# Swapping side chains on a minibinder for an acyl carrier protein

The binder covers a largely helical surface of an acyl carrier protein from *Paenibacillus*, where exposed methionine and isoleucine side chains form a greasy patch among mostly acidic neighbours.

Target sequence: MSEQLKSQLHTLVGEIIEVDDFASDAHLSEELSIDSMMLIEIVARIEQRYQVKVAEELLPQMTSVDAIYSVVSGLLSGESEAAAGASE

Starting design, an 89-residue minibinder: NPNEEIIKKFAKLIEKLMEYASSEEDKEILIGIYELFLELDEESKRIFYRALEEFYNELKSGEKFSPEEIRKKYRRALKVAKELVKANQ

Computed backbone of the complex, before any changes:
């Protein structure tokens, strides 16, 4: 697991929600009061920085920095392209 | 065209948000958001519409936002629309 990636994501999220000191497992909407527009801002910044596409179906999973890290790690490893792409 | 329905819904949402605009700057921001929305792909239109609709529902429910807080939300929405259009290119 990359500590650099998680630290980068923590910083990115903190810049958008304007909070510097929060736990990586803190629930973004329930504990840190982010709204859906802030979540989309996070996603857009992630897509730009890491050159990945975050499918709409992944958004409900992105509930904390830890969860975002898991999603982004999967996208960078190519795990989301698995068995579904074989038929095309 | 399946995009026509979401564009009509979005135009109505922008009109509703205009009722909460406290300055000409706010109105210009909302117009800019509408124009950028037209350039988004279908997936980006859906997620952006839902996010902006959620904010409108907060305003409609009577939750208090200062004019400055509303402007900050409109500015964030404009920024996000620009970033999504850029990502679609």
């Amino acid at each position: 697991m990359s500590e650099q990636l998680k630290s980068q994501l923590h910083t990115l999220v903190g810049e958008i929600i304007e909070v510097d000191d929060f736990a990586s497992d803190a629930h973004l909407s329930e504990e840190l009061s982010i709204d859906s527009m802030m979540l989309i801002e996070i996603v857009a910044r992630i897509e730009q920085r890491y050159q990945v596409k975050v499918a709409e179906e992944l958004l409900p999973q992105m509930t904390s920095v830890d969860a975002i890290y898991s999603v982004v790690s999967g996208l960078l490893s190519g795990e989301s392209e698995a068995a579904a792409g074989a038929s095309e | 065209n399946p995009n026509e329905e979401i564009i009509k819904k979005f135009a109505k949402l922008i009109e509703k948000l205009m009722e909460y605009a406290s300055s000409e700057e706010d109105k210009e921001i909302l117009i800019g958001i509408y124009e950028l929305f037209l350039e988004l792909d279908e997936e980006s239109k859906r997620i952006f519409y839902r996010a902006l609709e959620e904010f409108y529902n907060e305003l409609k429910s009577g939750e208090k936002f200062s004019p400055e807080e509303i402007r900050k939300k409109y500015r964030r929405a404009l920024k996000v629309a620009k970033e999504l259009v850029k990502a679609n290119q």

The binder's third and fourth helices lie across target M37 and I40. Helix 3 also reaches target S36, K53 and E56, while helix 4 offers positive charges to target E18, D35 and E41.

All structures and binding effects here are model predictions, so experiments might show something different. Each round makes one or more swaps in the incumbent, the best design so far, and is judged against it.

## Round 1: F48H and K73R

With F48H in helix 3 and K73R in helix 4, computed binding goes up. Histidine keeps a ring against target M37, as phenylalanine did. Arginine preserves the salt bridge to target D35 and also rests against that residue, perhaps thanks to its broader charged tip. Either swap could be responsible, and both enter the incumbent.

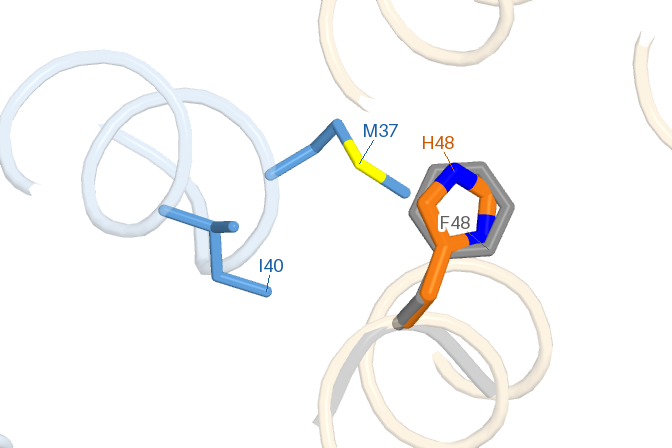
F48H beside target M37 and I40, with the old side chain in gray, the new one in orange and target residues in blue. Here and below, any dashes link polar atoms that lie close in one sampled model; the text counts only contacts that most of the models share.

## Round 2: R46S, A51W and R73S

Combining R46S, A51W and R73S gives a design predicted to bind far worse, with no reliable placement on the target. The serines give up the charges that paired with target E56 and D35. Tryptophan probably also overfills the space where binder A51 meets target S36 and M37. The incumbent stays.

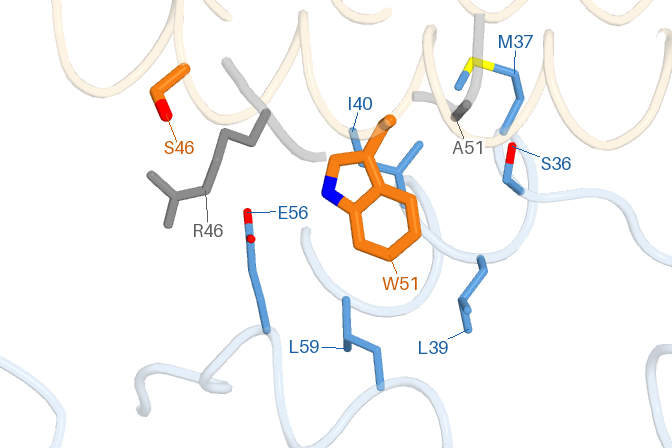
A51W and R46S, with target residues including S36, M37 and E56.

## Round 3: R76P

R76P, in helix 4, sends computed binding sharply down. The arginine lies along target M37 and M38 and forms a salt bridge with target E41, whereas the variant's position is uncertain. Proline removes that reach and charge and tends to disrupt helices, so both side chain and backbone may suffer. The swap is dropped.

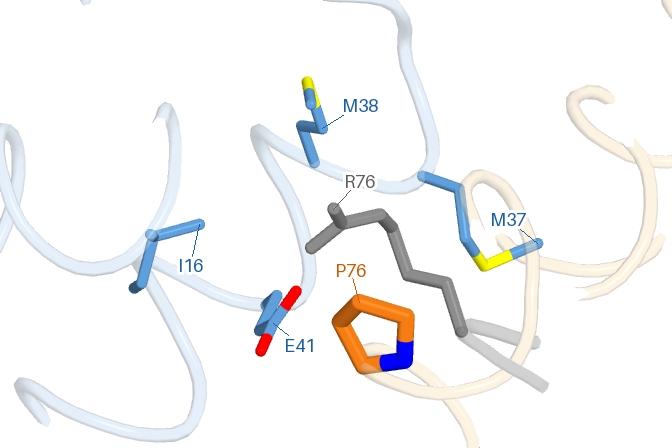
R76P laid onto the earlier design's pose, near target I16, M37, M38 and E41.

## Round 4: L52V and K79M

The pair L52V and K79M is computed to be unfavorable. In helix 3, the shorter valine only grazes target M37, which leucine presses against. In helix 4, methionine escapes lysine's proximity to the positive target R45 but forfeits its salt bridge with target E41. Binder K72 also loses its bridge to target E18. Any of these losses could matter, and neither swap is kept.

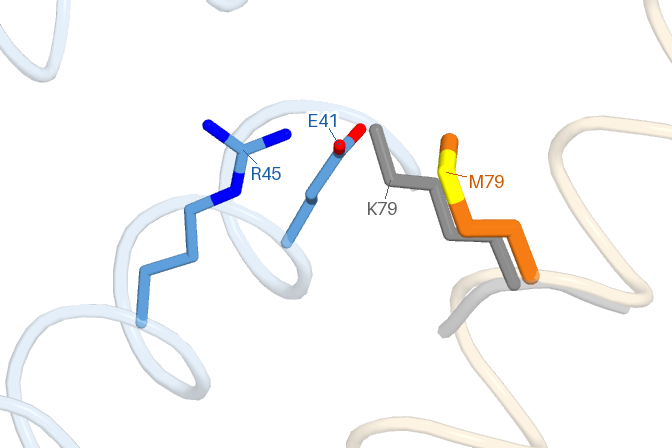
K79M beside target E41 and R45.

## Round 5: L52Q, E54I and R76N

Computed binding falls steeply with L52Q, E54I and R76N. No dependable complex emerges, so the old contacts are the only clues. Glutamine puts a polar group by target M37, isoleucine cannot keep the hydrogen bond to target S36, and asparagine cannot form the salt bridge to target E41. All three are discarded.

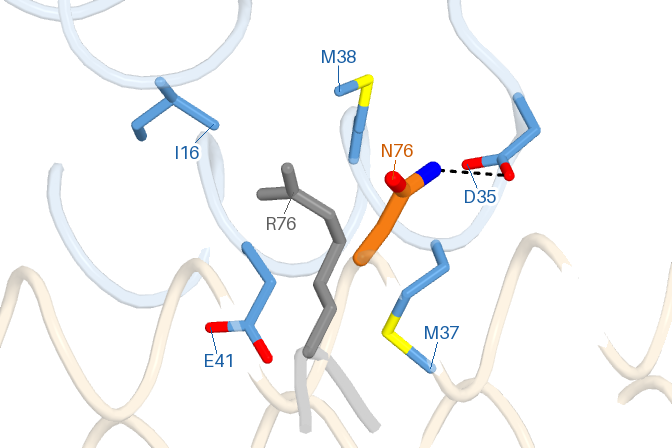
R76N among target I16, D35, M37, M38 and E41.

## Round 6: A77P

On its own, A77P is computed to be strongly unfavorable. Binder A77 sits in helix 4 with its methyl group against target M37, and the variant cannot be placed with confidence. Proline lacks the backbone hydrogen that a helix uses for bonding, so it may distort this segment right at the interface. Alanine remains.

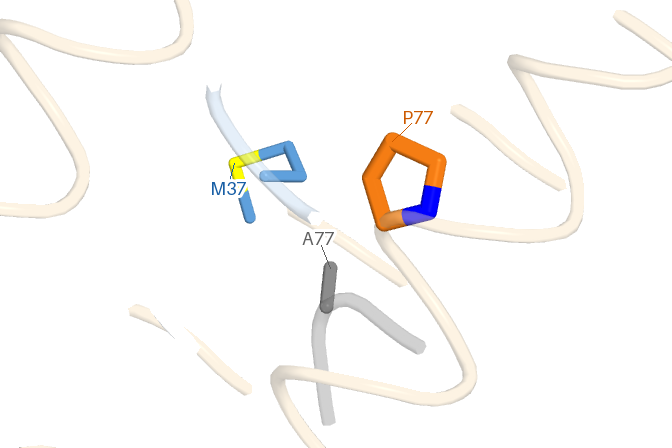
A77P next to target M37.

## Round 7: V80K

The V80K variant is predicted to bind much worse. Valine in helix 4 nestles against target M37, I40 and E41, while lysine leaves the bound arrangement unresolved. Pairing with target E41 might look attractive, but the likely cost of pushing a long, charged side chain into the greasy patch seems greater. The incumbent keeps valine.

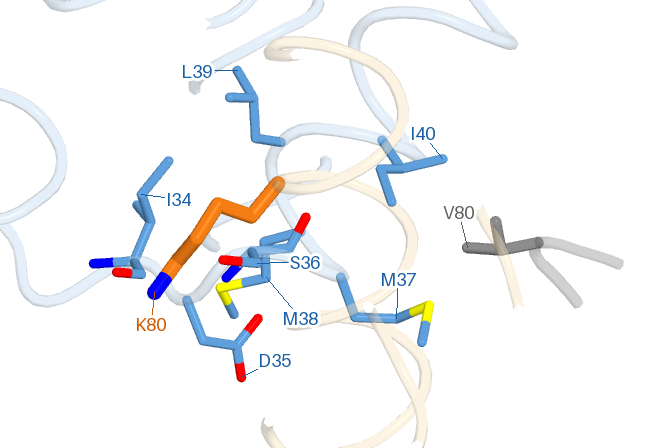
V80K laid onto the earlier design's pose, with the target stretch from I34 to I40.

## Round 8: I47M

I47M, in helix 3, raises computed binding. Isoleucine touches target I40 and E56; methionine keeps both and extends to target V43 and L59. Its longer, flexible chain appears to reach hydrophobic surface that the branched one misses.

Nearby contacts adjust too. Binder D41 replaces binder E43 in the salt bridge to target K53, binder L84 gains contact with target A44, and binder K72 loses its bridge to target E18. M47 is carried forward.

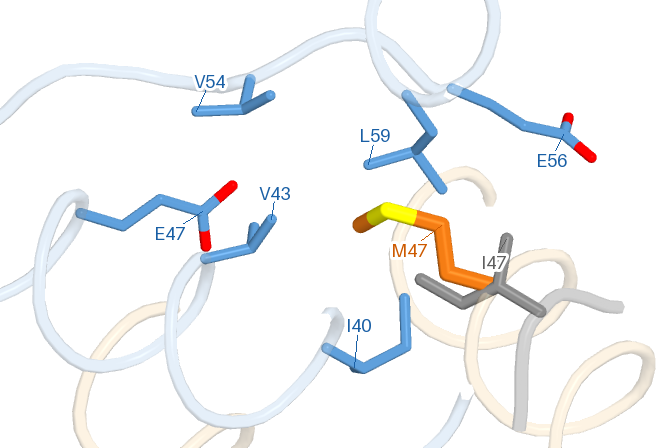
I47M with target residues including I40, V43, E56 and L59.

## Round 9: G32A, E54D and R76H

Together, G32A, E54D and R76H are computed to be favorable. Aspartate keeps the hydrogen bond to target S36 and now fits closely against it. Histidine still covers target M37 and M38, exchanging arginine's salt bridge with target E41 for a hydrogen bond, while binder K79 lies less snugly against that glutamate.

Binder position 32 has no stable target contact before or after, though alanine may steady helix 2. The gain cannot be assigned to one swap, and all three join the incumbent.

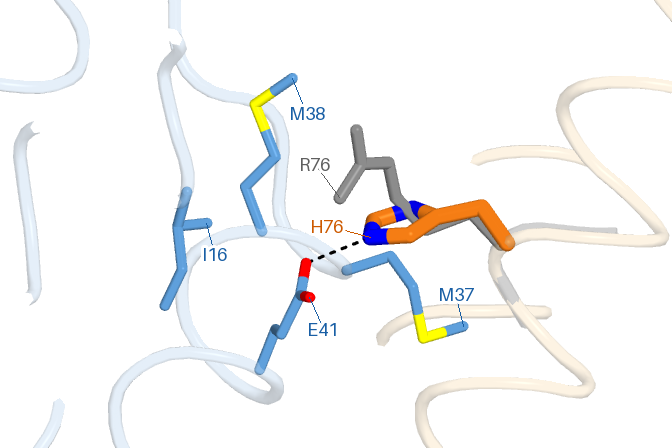
R76H beside target I16, M37, M38 and E41.

## Round 10: R50K and L52R

With R50K and L52R in helix 3, computed binding drops a long way. Lysine retains the positive charge yet loses arginine's salt bridge to target E56, so even a conservative swap can break a contact. Binder R52 still touches target M37, but probably brings an unwelcome charge to it. Binder E43 and S44 also lose contacts with target K53. The incumbent stands.

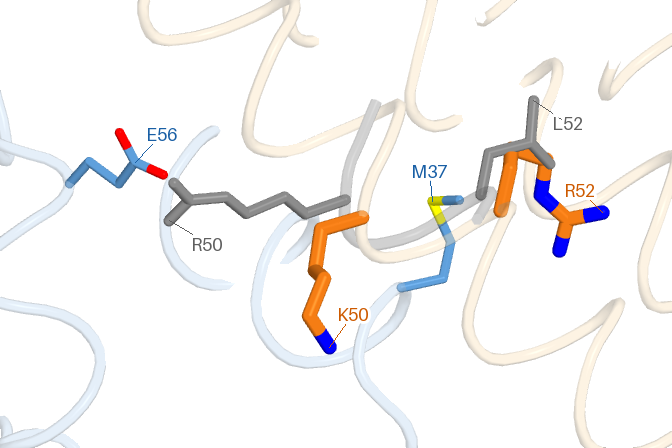
L52R and R50K with target M37 and E56.

## Round 11: A77L

A77L yields a design predicted to bind far worse. Leucine contacts target M37 just as alanine does, but binder H48 and L52 lose their hold on that methionine, and binder A51 loses contact with target S36. The extra bulk on helix 4 seems to prop helix 3 away from the target. Alanine is retained.

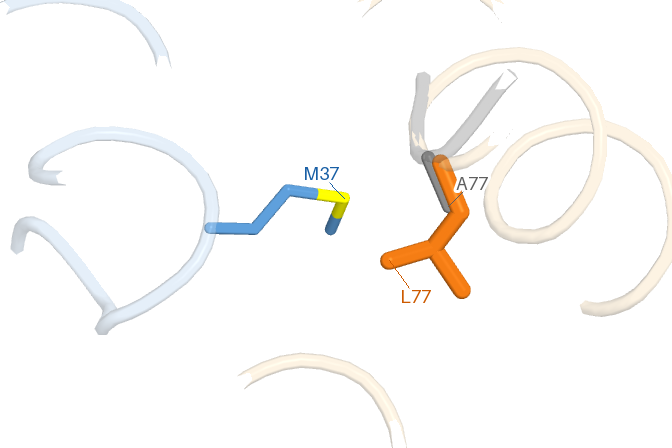
A77L next to target M37.

## Round 12: F10M

F10M leaves computed binding about the same. Neither phenylalanine nor methionine makes a lasting target contact from this position in helix 1, and exchanging one sizeable hydrophobic residue for another is apparently tolerated. The incumbent keeps F10.

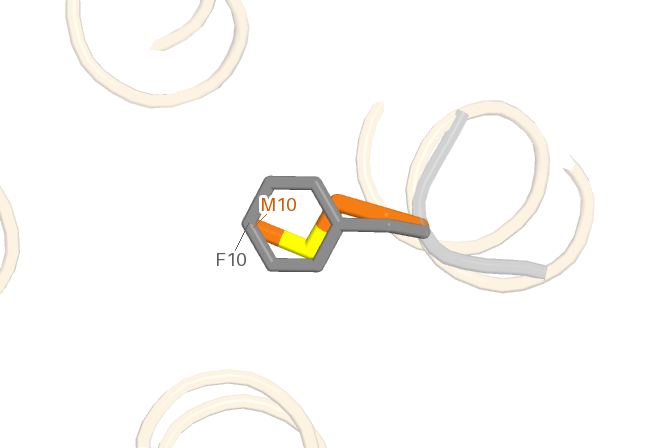
F10M, with no target residue close enough to be drawn.

## Round 13: L52M

The L52M variant is predicted to bind about as well as the incumbent. Both side chains lean on target M37 from helix 3. Methionine plausibly supplies similar reach and greasiness, but it finds no additional partners, as it did at binder position 47. Leucine stays.

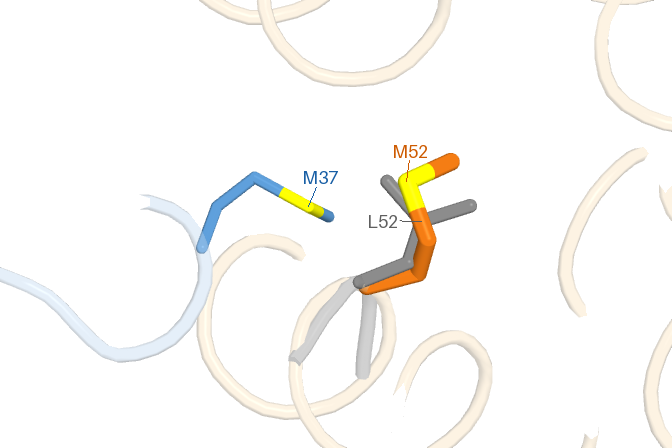
L52M beside target M37.

## Round 14: S44E, R46Y and A77R

The set S44E, R46Y and A77R is computed to be highly unfavorable, and how it would sit on the target is unclear. It replaces the serine that hydrogen-bonds to target K53 and the arginine that pairs with target E56. It also puts a large, charged residue by target M37, where leucine already seems too big. None is adopted.

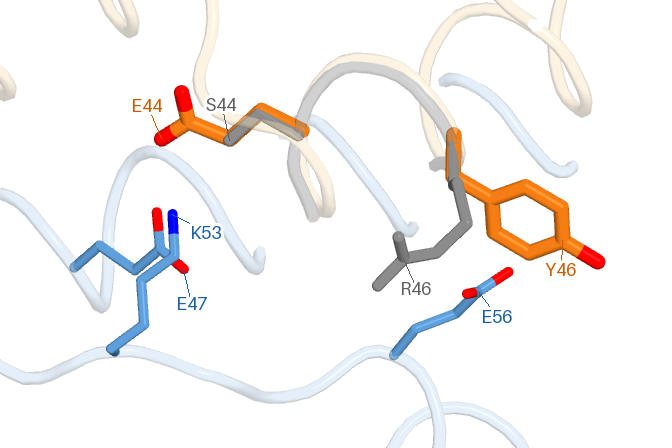
R46Y and S44E laid onto the earlier design's pose, near target E47, K53 and E56.

## Round 15: R50L and V80M

Computed binding goes far down with R50L and V80M. Leucine touches target E56 but cannot replace arginine's salt bridge. Methionine meets target I16 and E41, giving up valine's contacts with target M37 and I40.

The whole binder shifts, with its E43 and S44 now meeting target E47 and Q48, and its D41 parting from target K53. A lost charge anchor, added bulk or both may drive the move. The incumbent is unchanged.

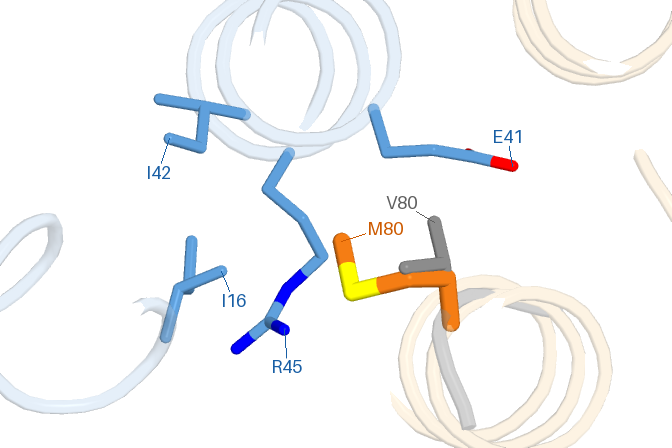
V80M with the old binder laid onto the new pose, near target I16, E41, I42 and R45.

## Round 16: E43K, R46A and R73L

A design carrying E43K, R46A and R73L is predicted to bind much worse. Binder E43 sits near the like-charged target E56 and E57 while hydrogen-bonding to the E56 backbone. Lysine instead finds a salt bridge with target E47 and a hydrogen bond to the backbone of target V54.

However, binder A46 and L73 only brush target E56 and D35, where the arginines made salt bridges, and binder S44 loses its hydrogen bond to target K53. These losses may outweigh anything lysine adds. The swaps are set aside.

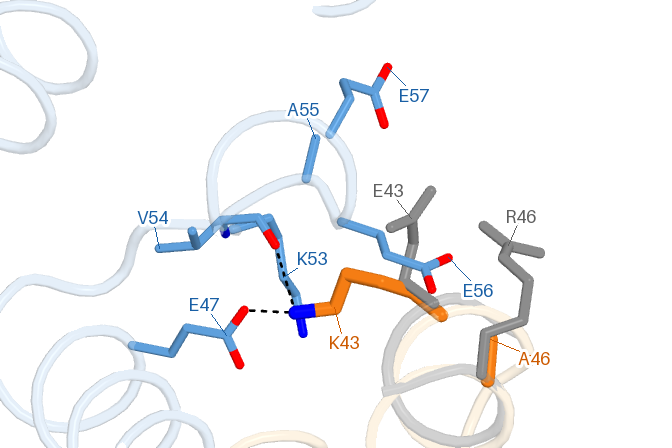
E43K and R46A with target residues including E47, K53, V54 and E56.

## The resulting design

The best design overall is the incumbent from round 9, which is predicted to bind far better than the start. It carries G32A, I47M, F48H, E54D, K73R and R76H.

Final sequence: NPNEEIIKKFAKLIEKLMEYASSEEDKEILIAIYELFLELDEESKRMHYRALEDFYNELKSGEKFSPEEIRKRYRHALKVAKELVKANQ

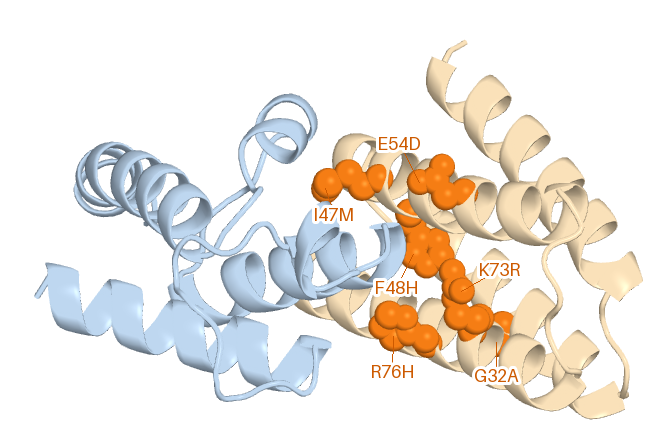
The whole final complex, with the target in pale blue, the binder in pale orange and side chains that differ from the start as orange spheres.

## What this target wants from a binder

The predictions favor a close fit around target M37 and I40. On the binder, that means small residues at 51 and 77, compact valine at 80, and leucine or methionine at 52. Histidine is accommodated at 48 and 76, though each arrives alongside other swaps. The only gain traced to a single swap comes from methionine at 47, which reaches target V43 and L59.

Around this patch, the favored designs keep polar partners in place: binder R46 and R50 for target E56, binder R73 for target D35, binder H76 and K79 for target E41, binder D54 for target S36, and binder D41 and S44 for target K53. Their individual worth is less certain, because these contacts mostly change in groups.

The predictions disfavor proline at binder positions 76 and 77, extra bulk at 77, and lysine at 80. Combinations that strip away the arginines facing target D35 and E56, or put polar side chains at binder position 52, also lower computed binding sharply.